# Nanobody variants against a clostridial transposon-transfer assisting protein

The target is a transposon-transfer assisting protein from Clostridium, or possibly one domain of it. Its binding site combines hydrophobic residues on helices with neighbouring loops rich in glutamate and aspartate.

Target sequence: MKKSFNKEELTIMSFYNCDDRIKLINQLESVVENVDEVEIESEINEIVIKLKGMTNDEFKEIDFKNIIEIEEDI

Starting nanobody sequence: EVQLVESGGGVVQPGGSLRLSCAASGFKGLILHMYWYRQAAGIERELIASITPVGEPYYVDSVKGRFTISRDNSENTMYLQMNSLRAEDTGLYYCTAKILGWESGRFLKDLYWGQGTLVTVSS

The predicted pose of the binder on its target:
Amino acid sequence: MKKSFNKEELTIMSFYNCDDRIKLINQLESVVENVDEVEIESEINEIVIKLKGMTNDEFKEIDFKNIIEIEEDI
Amino acid sequence: EVQLVESGGGVVQPGGSLRLSCAASGFKGLILHMYWYRQAAGIERELIASITPVGEPYYVDSVKGRFTISRDNSENTMYLQMNSLRAEDTGLYYCTAKILGWESGRFLKDLYWGQGTLVTVSS
Repeated sequence: MKKSFNKEELTIMSFYNCDDRIKLINQLESVVENVDEVEIESEINEIVIKLKGMTNDEFKEIDFKNIIEIEEDI
Repeated sequence: EVQLVESGGGVVQPGGSLRLSCAASGFKGLILHMYWYRQAAGIERELIASITPVGEPYYVDSVKGRFTISRDNSENTMYLQMNSLRAEDTGLYYCTAKILGWESGRFLKDLYWGQGTLVTVSS
């Protein structure tokens, strides 16, 4: 199966922007326990499955250029 | 309805300490970055500290080394430990948070503000 991420998945991952695949998995597993939005919960669970099924080298090649542009203006 | 509720403000002497809390409730979704702002009389609100979803902090120079931001994602609560307080730290302290939600088949990210908690540093 493919280890590609769709736009929504990459967007969620980008908020955590971690260099380490295992740290990202651990963070997402912790965060999802408190998510009260079914669709976001589903996306996070799918991301974790895909991250667990890939190598660290594959993780380093993930391209975060195809994300939903959500500005961080304050 | 989303609510950010600050607490822990009060009156303290110079050199003292206070711990502020900001509890988020009434939302569905994912809390992203959280921020502390302060507003002294007659000036604009200023960012003083922020924290990423993974707990990495940022501080402006004026509070670095004296203030510590942290968050507890299981409680949807952010904290600001303020040590070595000075008269110029007096002001209204606001919590803000970016929250990611899902609406009509797409992500929606909005910024929310609390009502503020007053900190007074006076002898």

Residues are numbered sequentially along each chain, without an antibody numbering scheme. The binder's three complementarity-determining loops, CDR1 to CDR3, all meet the target, gathering around its Ile12, Phe15, Tyr16 and Ile40. All structures and binding outcomes here are computed predictions, not measurements. Each variant is made from and compared with the working design, the best sequence up to that point.

## F107W

Following F107W, the binder is predicted to bind the target more weakly. Phe107 in CDR3 rests against target Glu8, Thr11 and Ile12, whereas the tryptophan variant cannot be placed reliably. The larger indole may fit this helical surface poorly despite remaining aromatic, and phenylalanine is retained.

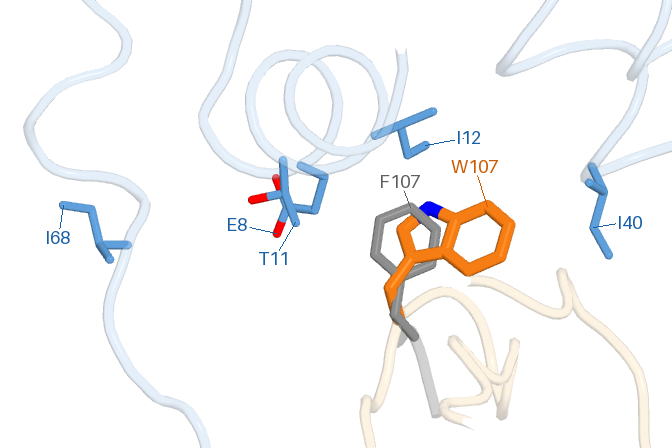
F107W is shown with the old side chain in gray, the new one in orange, and target Glu8, Thr11, Ile12, Ile40 and Ile68 in blue. The close-ups each come from a single predicted structure, whose polar contacts are dashed; the text goes by what most predictions agree on, which may be fewer bonds.

## V54Y and G101W

The complex with the V54Y and G101W variant is modelled as less tightly bound. Val54 in CDR2 contacts target Tyr16 and Gln27, while Gly101 in CDR3 only grazes target Ile40. The variant's pose is uncertain. Either bulky ring could crowd the interface, and neither is kept.

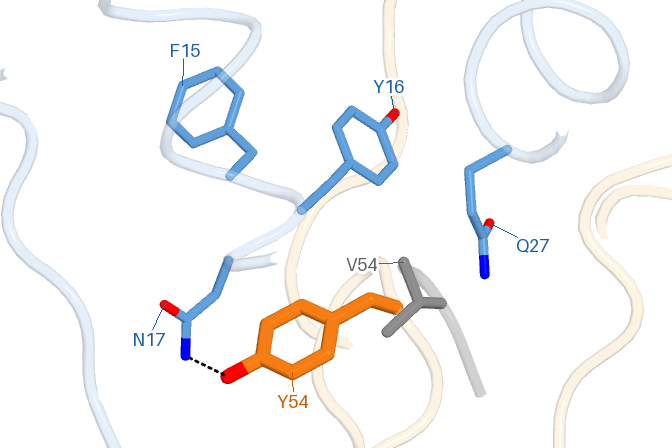
V54Y is shown beside target Phe15, Tyr16, Asn17 and Gln27.

## W102E

For the W102E variant, predicted affinity falls. Trp102 in CDR3 lies against target Glu37, Glu39 and Ile40, and no dependable structure emerges with glutamate. Replacing a broad ring with a negative charge beside acidic residues probably costs packing and adds repulsion, so tryptophan stays.

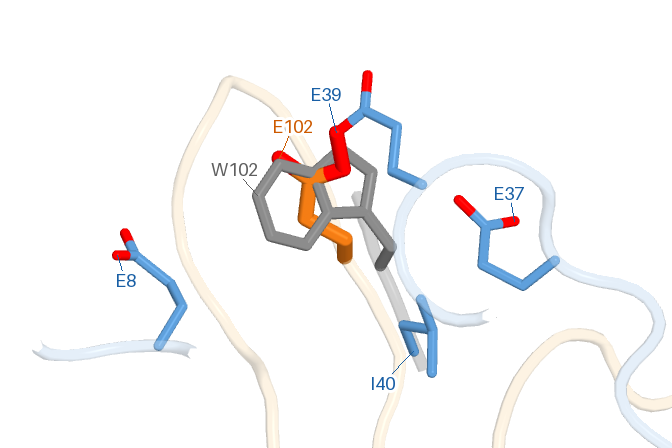
W102E is shown with target Glu8, Glu37, Glu39 and Ile40.

## H33D

With H33D, the modelled complex seems more tightly bound. Neither histidine nor aspartate at this CDR1 position touches the target consistently. Nearby, however, binder Lys28 gains backbone-to-backbone hydrogen bonds with target Asp36 and Glu37, and binder Leu30 reaches target Ile44. The benefit may therefore be indirect, arising from how the loop sits. H33D enters the working design.

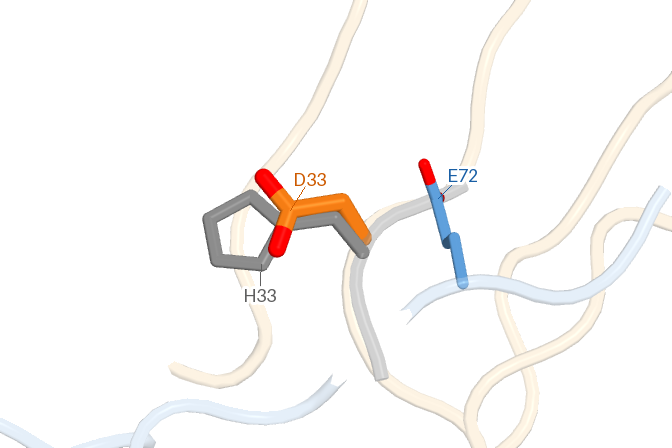
H33D is shown with target Glu72.

## K28Y and P53V

Placing K28Y and P53V on the binder sends predicted binding sharply down. Lys28 in CDR1 lies along target Asp36 and Glu37, and Pro53 in CDR2 meets target Tyr16. The variant has no well-defined pose. Losing either a positive charge near acids or proline's rigidity could be responsible, and both mutations are dropped.

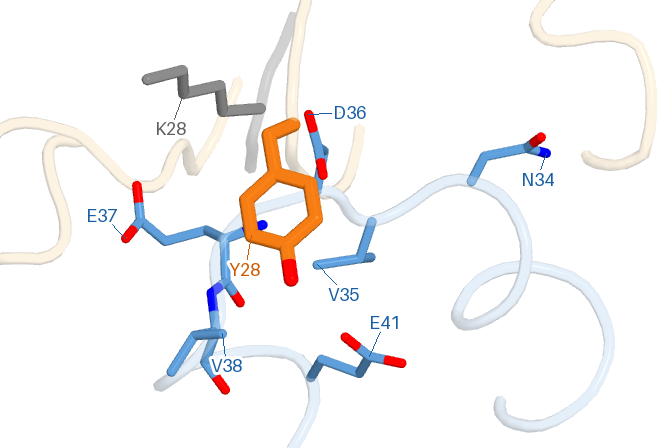
K28Y, overlaid on the earlier design's pose, is shown near target Asn34, Val35, Asp36 and Glu37.

## G29N

Following G29N, the binder is expected to bind more weakly. Gly29 in CDR1 only brushes target Asn34, Val35, Glu37 and Ile40. Asparagine leans on Glu37 and hydrogen-bonds to its backbone, while binder Lys28 loses its own bond there and contacts around target Asp36 rearrange. The new hydrogen bond may not repay the loss of backbone freedom, and glycine remains.

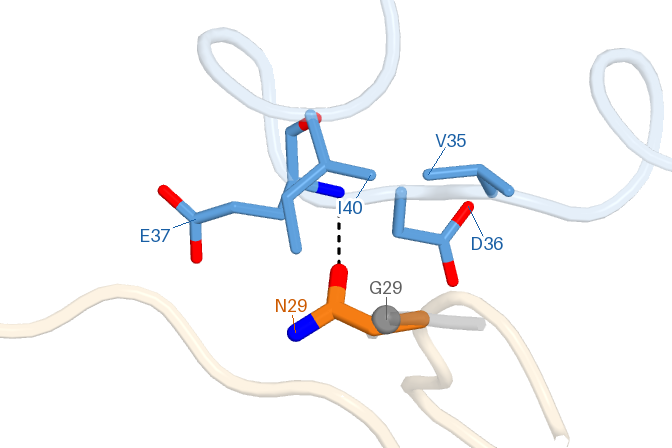
G29N is shown beside target Val35, Asp36, Glu37 and Ile40.

## L30M

The L30M complex is predicted to be far less tightly bound. Leu30 in CDR1 sits among target Tyr16, Val31 and Ile44. Methionine exchanges Val31 for Ile12 and Ile40, and the backbone bonds of binder Lys28 disappear. Since both side chains are hydrophobic, leucine's compact, branched shape probably matters, and it is kept.

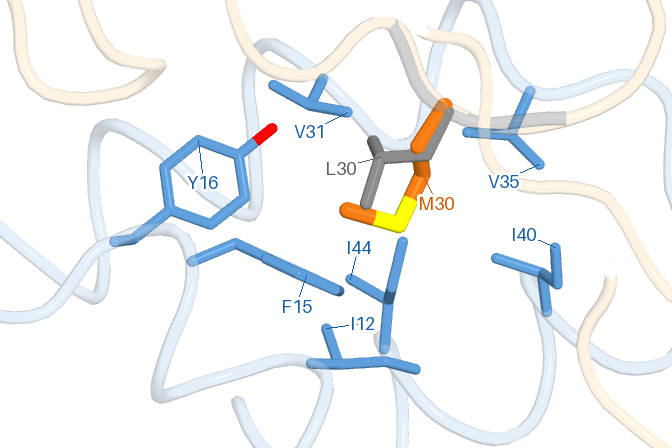
L30M is shown among target residues including Ile12, Tyr16, Val31, Ile40 and Ile44.

## P53M and F107H

For the P53M and F107H variant, computed affinity falls steeply. In the working design, Pro53 meets target Tyr16, and Phe107 spans target Glu8, Thr11, Ile12, Ile68 and Ile70. The new contacts cannot be assigned. Methionine may loosen CDR2, and polar histidine may suit the isoleucines poorly, but their effects are inseparable here. Neither is adopted.

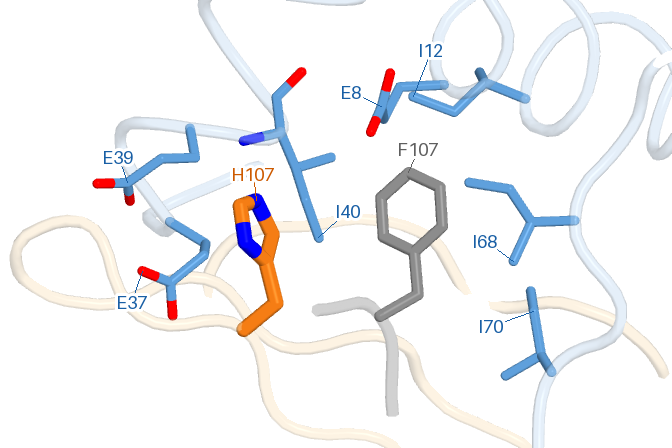
F107H, overlaid on the earlier design's pose, is shown near target Glu8, Ile12, Ile68 and Ile70.

## K98Y

With K98Y, the predicted complex seems about as tightly bound as before. Lys98 in CDR3 forms a salt bridge with target Glu72. Tyrosine instead rests against that glutamate and hydrogen-bonds to it, while binder Arg106 gains a salt bridge with target Glu71. These exchanges plausibly balance, and the working design keeps lysine.

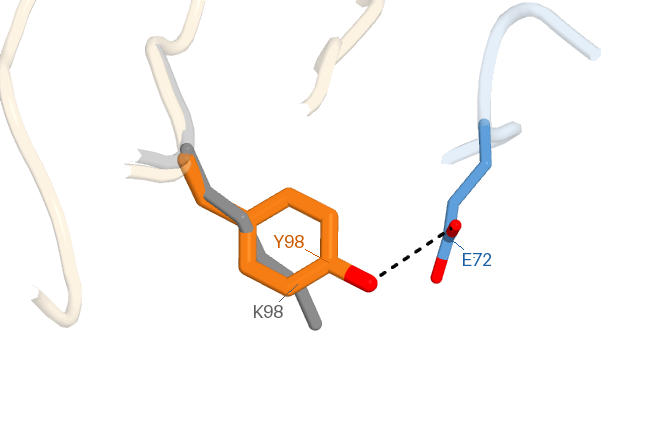
K98Y is shown beside target Glu72.

## L100Q

L100Q on the binder brings predicted binding far below that of the working design. Leu100 in CDR3 contacts target Phe15 and Ile40, whereas the glutamine variant finds no convincing placement. An amide would probably give up water here without finding hydrogen-bond partners, so leucine stays.

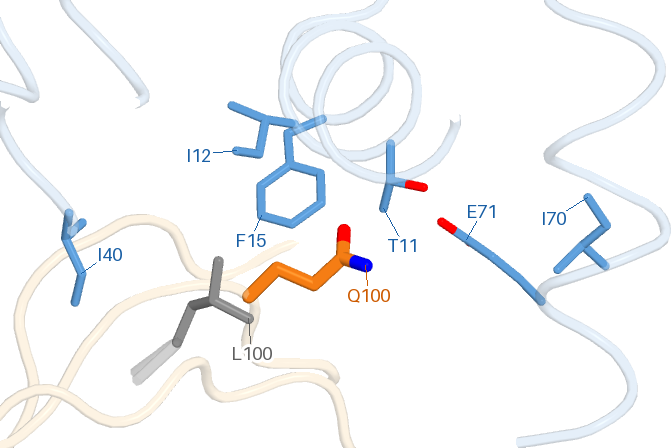
L100Q is shown among target residues including Ile12, Phe15 and Ile40.

## W102G

Following W102G, the binder is predicted to bind much more weakly. Trp102 covers target Glu8, Glu37, Glu39 and Ile40, and with glycine the binding geometry is unresolved. Because glycine adds no charge, this result and W102E together suggest that the ring's packing surface is itself valuable. The mutation is discarded.

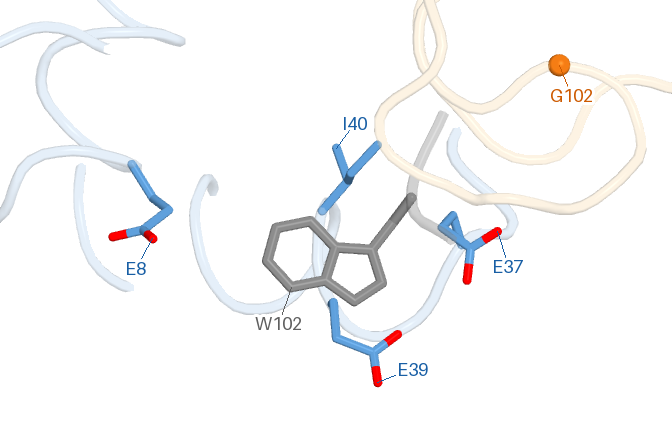
W102G, overlaid on the earlier design's pose, is shown with target Glu8, Glu37, Glu39 and Ile40.

## R106Q

The R106Q complex is computed to be far less tightly bound. Neither residue at this CDR3 position holds a persistent target contact, although binder Lys28 loses its backbone bonds. Local contacts do not explain so large a drop, which might reflect weaker long-range attraction to the acidic target. Arginine is retained.

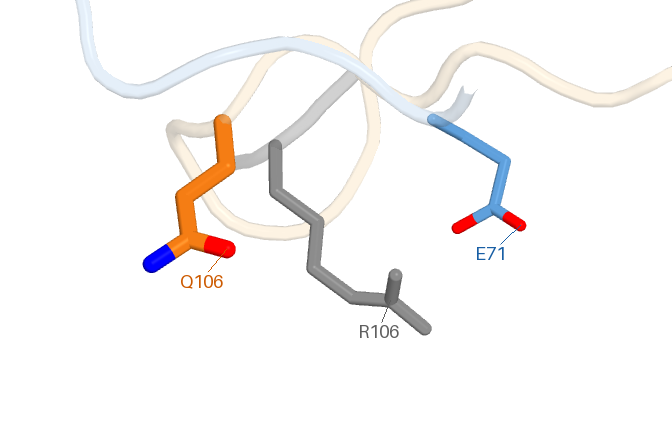
R106Q is shown with target Glu71.

## F107R

For the F107R variant, predicted affinity falls greatly. Arginine maintains none of phenylalanine's contacts, including those with target Ile12, Ile68 and Ile70, and the binder shifts. CDR1 makes new contacts but loses its Lys28 backbone bonds and its hold on target Val31. Together with the earlier replacements, this suggests that the patch prefers a nonpolar ring of moderate size. Phe107 stays.

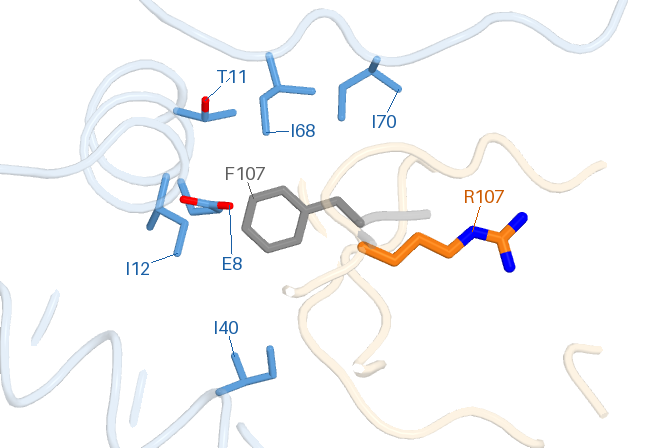
F107R is shown with target Glu8, Thr11, Ile12, Ile40, Ile68 and Ile70.

## K28V and P53W

With K28V and P53W, the modelled complex seems much more loosely bound. The original residues contact target Asp36 and Tyr16, respectively, but the variant yields no trustworthy arrangement. Valine removes a charge beside the acidic loop, and tryptophan may be too large for proline's place. Either could account for the loss, and both are set aside.

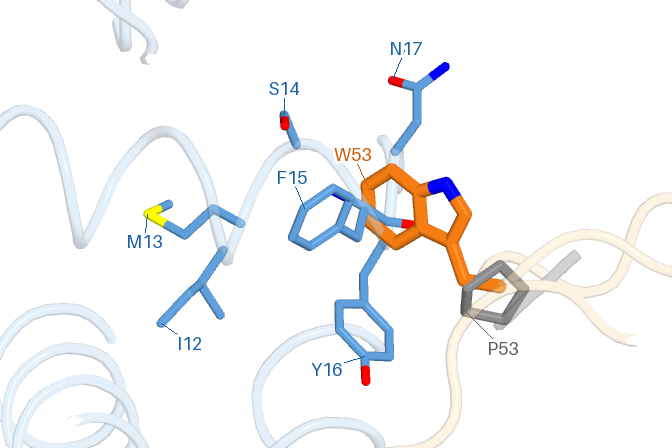
P53W, overlaid on the earlier design's pose, is shown beside target Ile12 through Asn17.

## K109H

Introducing K109H drives expected binding steeply down. Lys109 in CDR3 lies against target Ile70 and Glu72 and pairs its backbone with that of Asp73. Histidine keeps only the Ile70 contact. Other CDR3 residues gain packing, but CDR1 loses its Lys28 backbone bonds and its contact with target Ile44. A short, rigid ring may follow the target loop less well than a flexible chain, and the mutation is rejected.

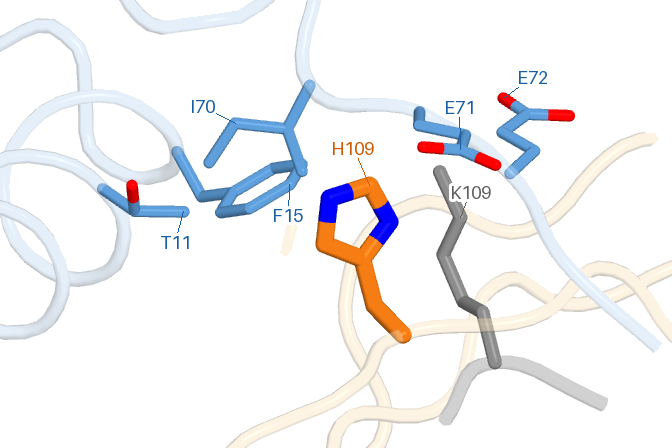
K109H is shown with target Thr11, Phe15, Ile70, Glu71 and Glu72.

## K28H and L30V

Following K28H and L30V, the binder is expected to bind far more weakly. These CDR1 positions ordinarily engage target Asp36 and Glu37 and the cluster of Tyr16, Val31 and Ile44, but their new placement is unclear. Valine may be too short for the cluster, and histidine largely lacks lysine's charge. Neither effect is isolated, and neither mutation is carried forward.

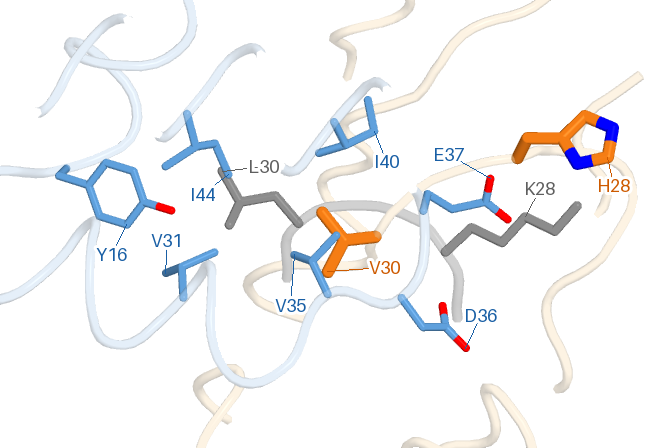
L30V and K28H are shown near target Tyr16, Val31, Asp36, Glu37 and Ile44.

## D110R

The D110R complex is predicted to be more tightly bound. Asp110 in CDR3 places a negative charge close to target Asp73, whereas arginine lies against that residue and forms a salt bridge, probably turning repulsion into attraction. Target Glu71 also gains a salt bridge with binder Arg106, packing from Leu108 and a backbone bond with Lys109. The Lys28 backbone bonds vanish, so their loss alone is unlikely to explain the earlier declines. D110R joins H33D in the working design.

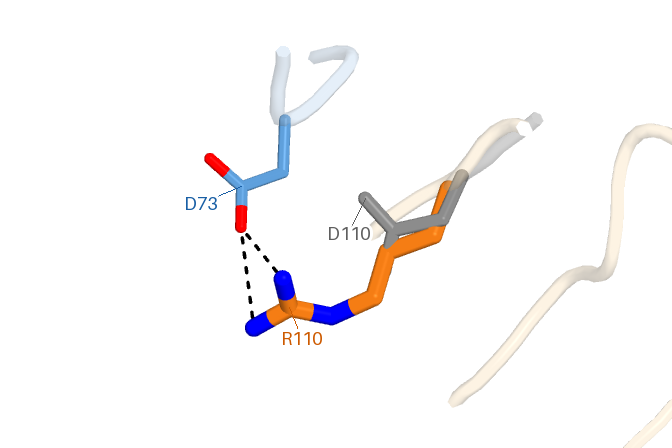
D110R is shown beside target Asp73.

## L32D and K109L

For the L32D and K109L variant, predicted affinity rises. Position 32 in CDR1 touches target Phe15 both before and after mutation. In CDR3, Leu109 keeps the contact with target Ile70 and the backbone bond with Glu71, gives up Glu72 and Asp73, and reaches Phe15. Binder Leu30 and Pro53 also gain Phe15, although Leu30 leaves target Val31 and binder Lys98 loses its salt bridge. Fuller enclosure of Phe15 may outweigh these losses, but neither mutation can be credited alone. Both are kept.

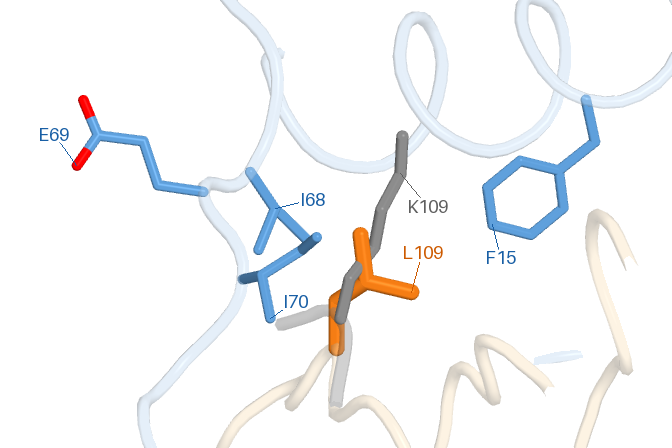
K109L, with the old binder overlaid on the new pose, is shown beside target Phe15, Ile68, Glu69 and Ile70.

## The final design and the target's preferences

The best design overall carries L32D, H33D, K109L and D110R. It is predicted to bind far more strongly than the starting nanobody, and its interface is modelled with confidence.

Final nanobody sequence: EVQLVESGGGVVQPGGSLRLSCAASGFKGLIDDMYWYRQAAGIERELIASITPVGEPYYVDSVKGRFTISRDNSENTMYLQMNSLRAEDTGLYYCTAKILGWESGRFLLRLYWGQGTLVTVSS

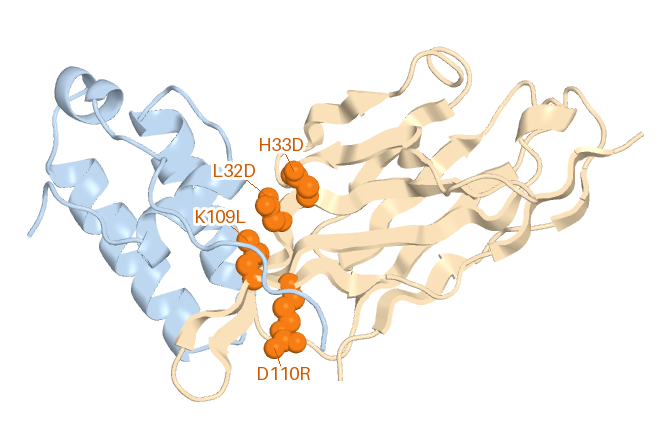
The whole final complex is shown with the target in pale blue, the binder in pale orange and side chains that differ from the start as orange spheres.

The predictions favor a closely fitted hydrophobic centre. Binder Leu30, Pro53, Leu100 and Leu109 surround target Phe15, with Leu30 and Leu100 also covering Ile12, and Pro53 and Val54 meeting Tyr16. Aromatic side chains extend this surface: Trp102 lies against target Glu37 and Glu39, and Phe107 now sits among Glu8, Glu39, Ile40 and Glu43.

At the rim, the predictions favor arginine at binder positions 106 and 110, both of which finally pair with target Glu71. Lys28 and Gly29 remain beside target Asp36, while position 98 accepts lysine or tyrosine. The preference for positive charge is local, since aspartate is favored at position 33 and compatible with improvement at 32 when accompanied by Leu109.

The changes to avoid, on these predictions, are reshaping Leu30 or Phe107, placing polar side chains at 100 or 107, removing the ring of Trp102, and introducing asparagine at 29 or histidine at 109. Above all, the modelled target favors nonpolar side chains of fitting size against its helices and positive charge facing the acidic loop from Glu71 to Asp73.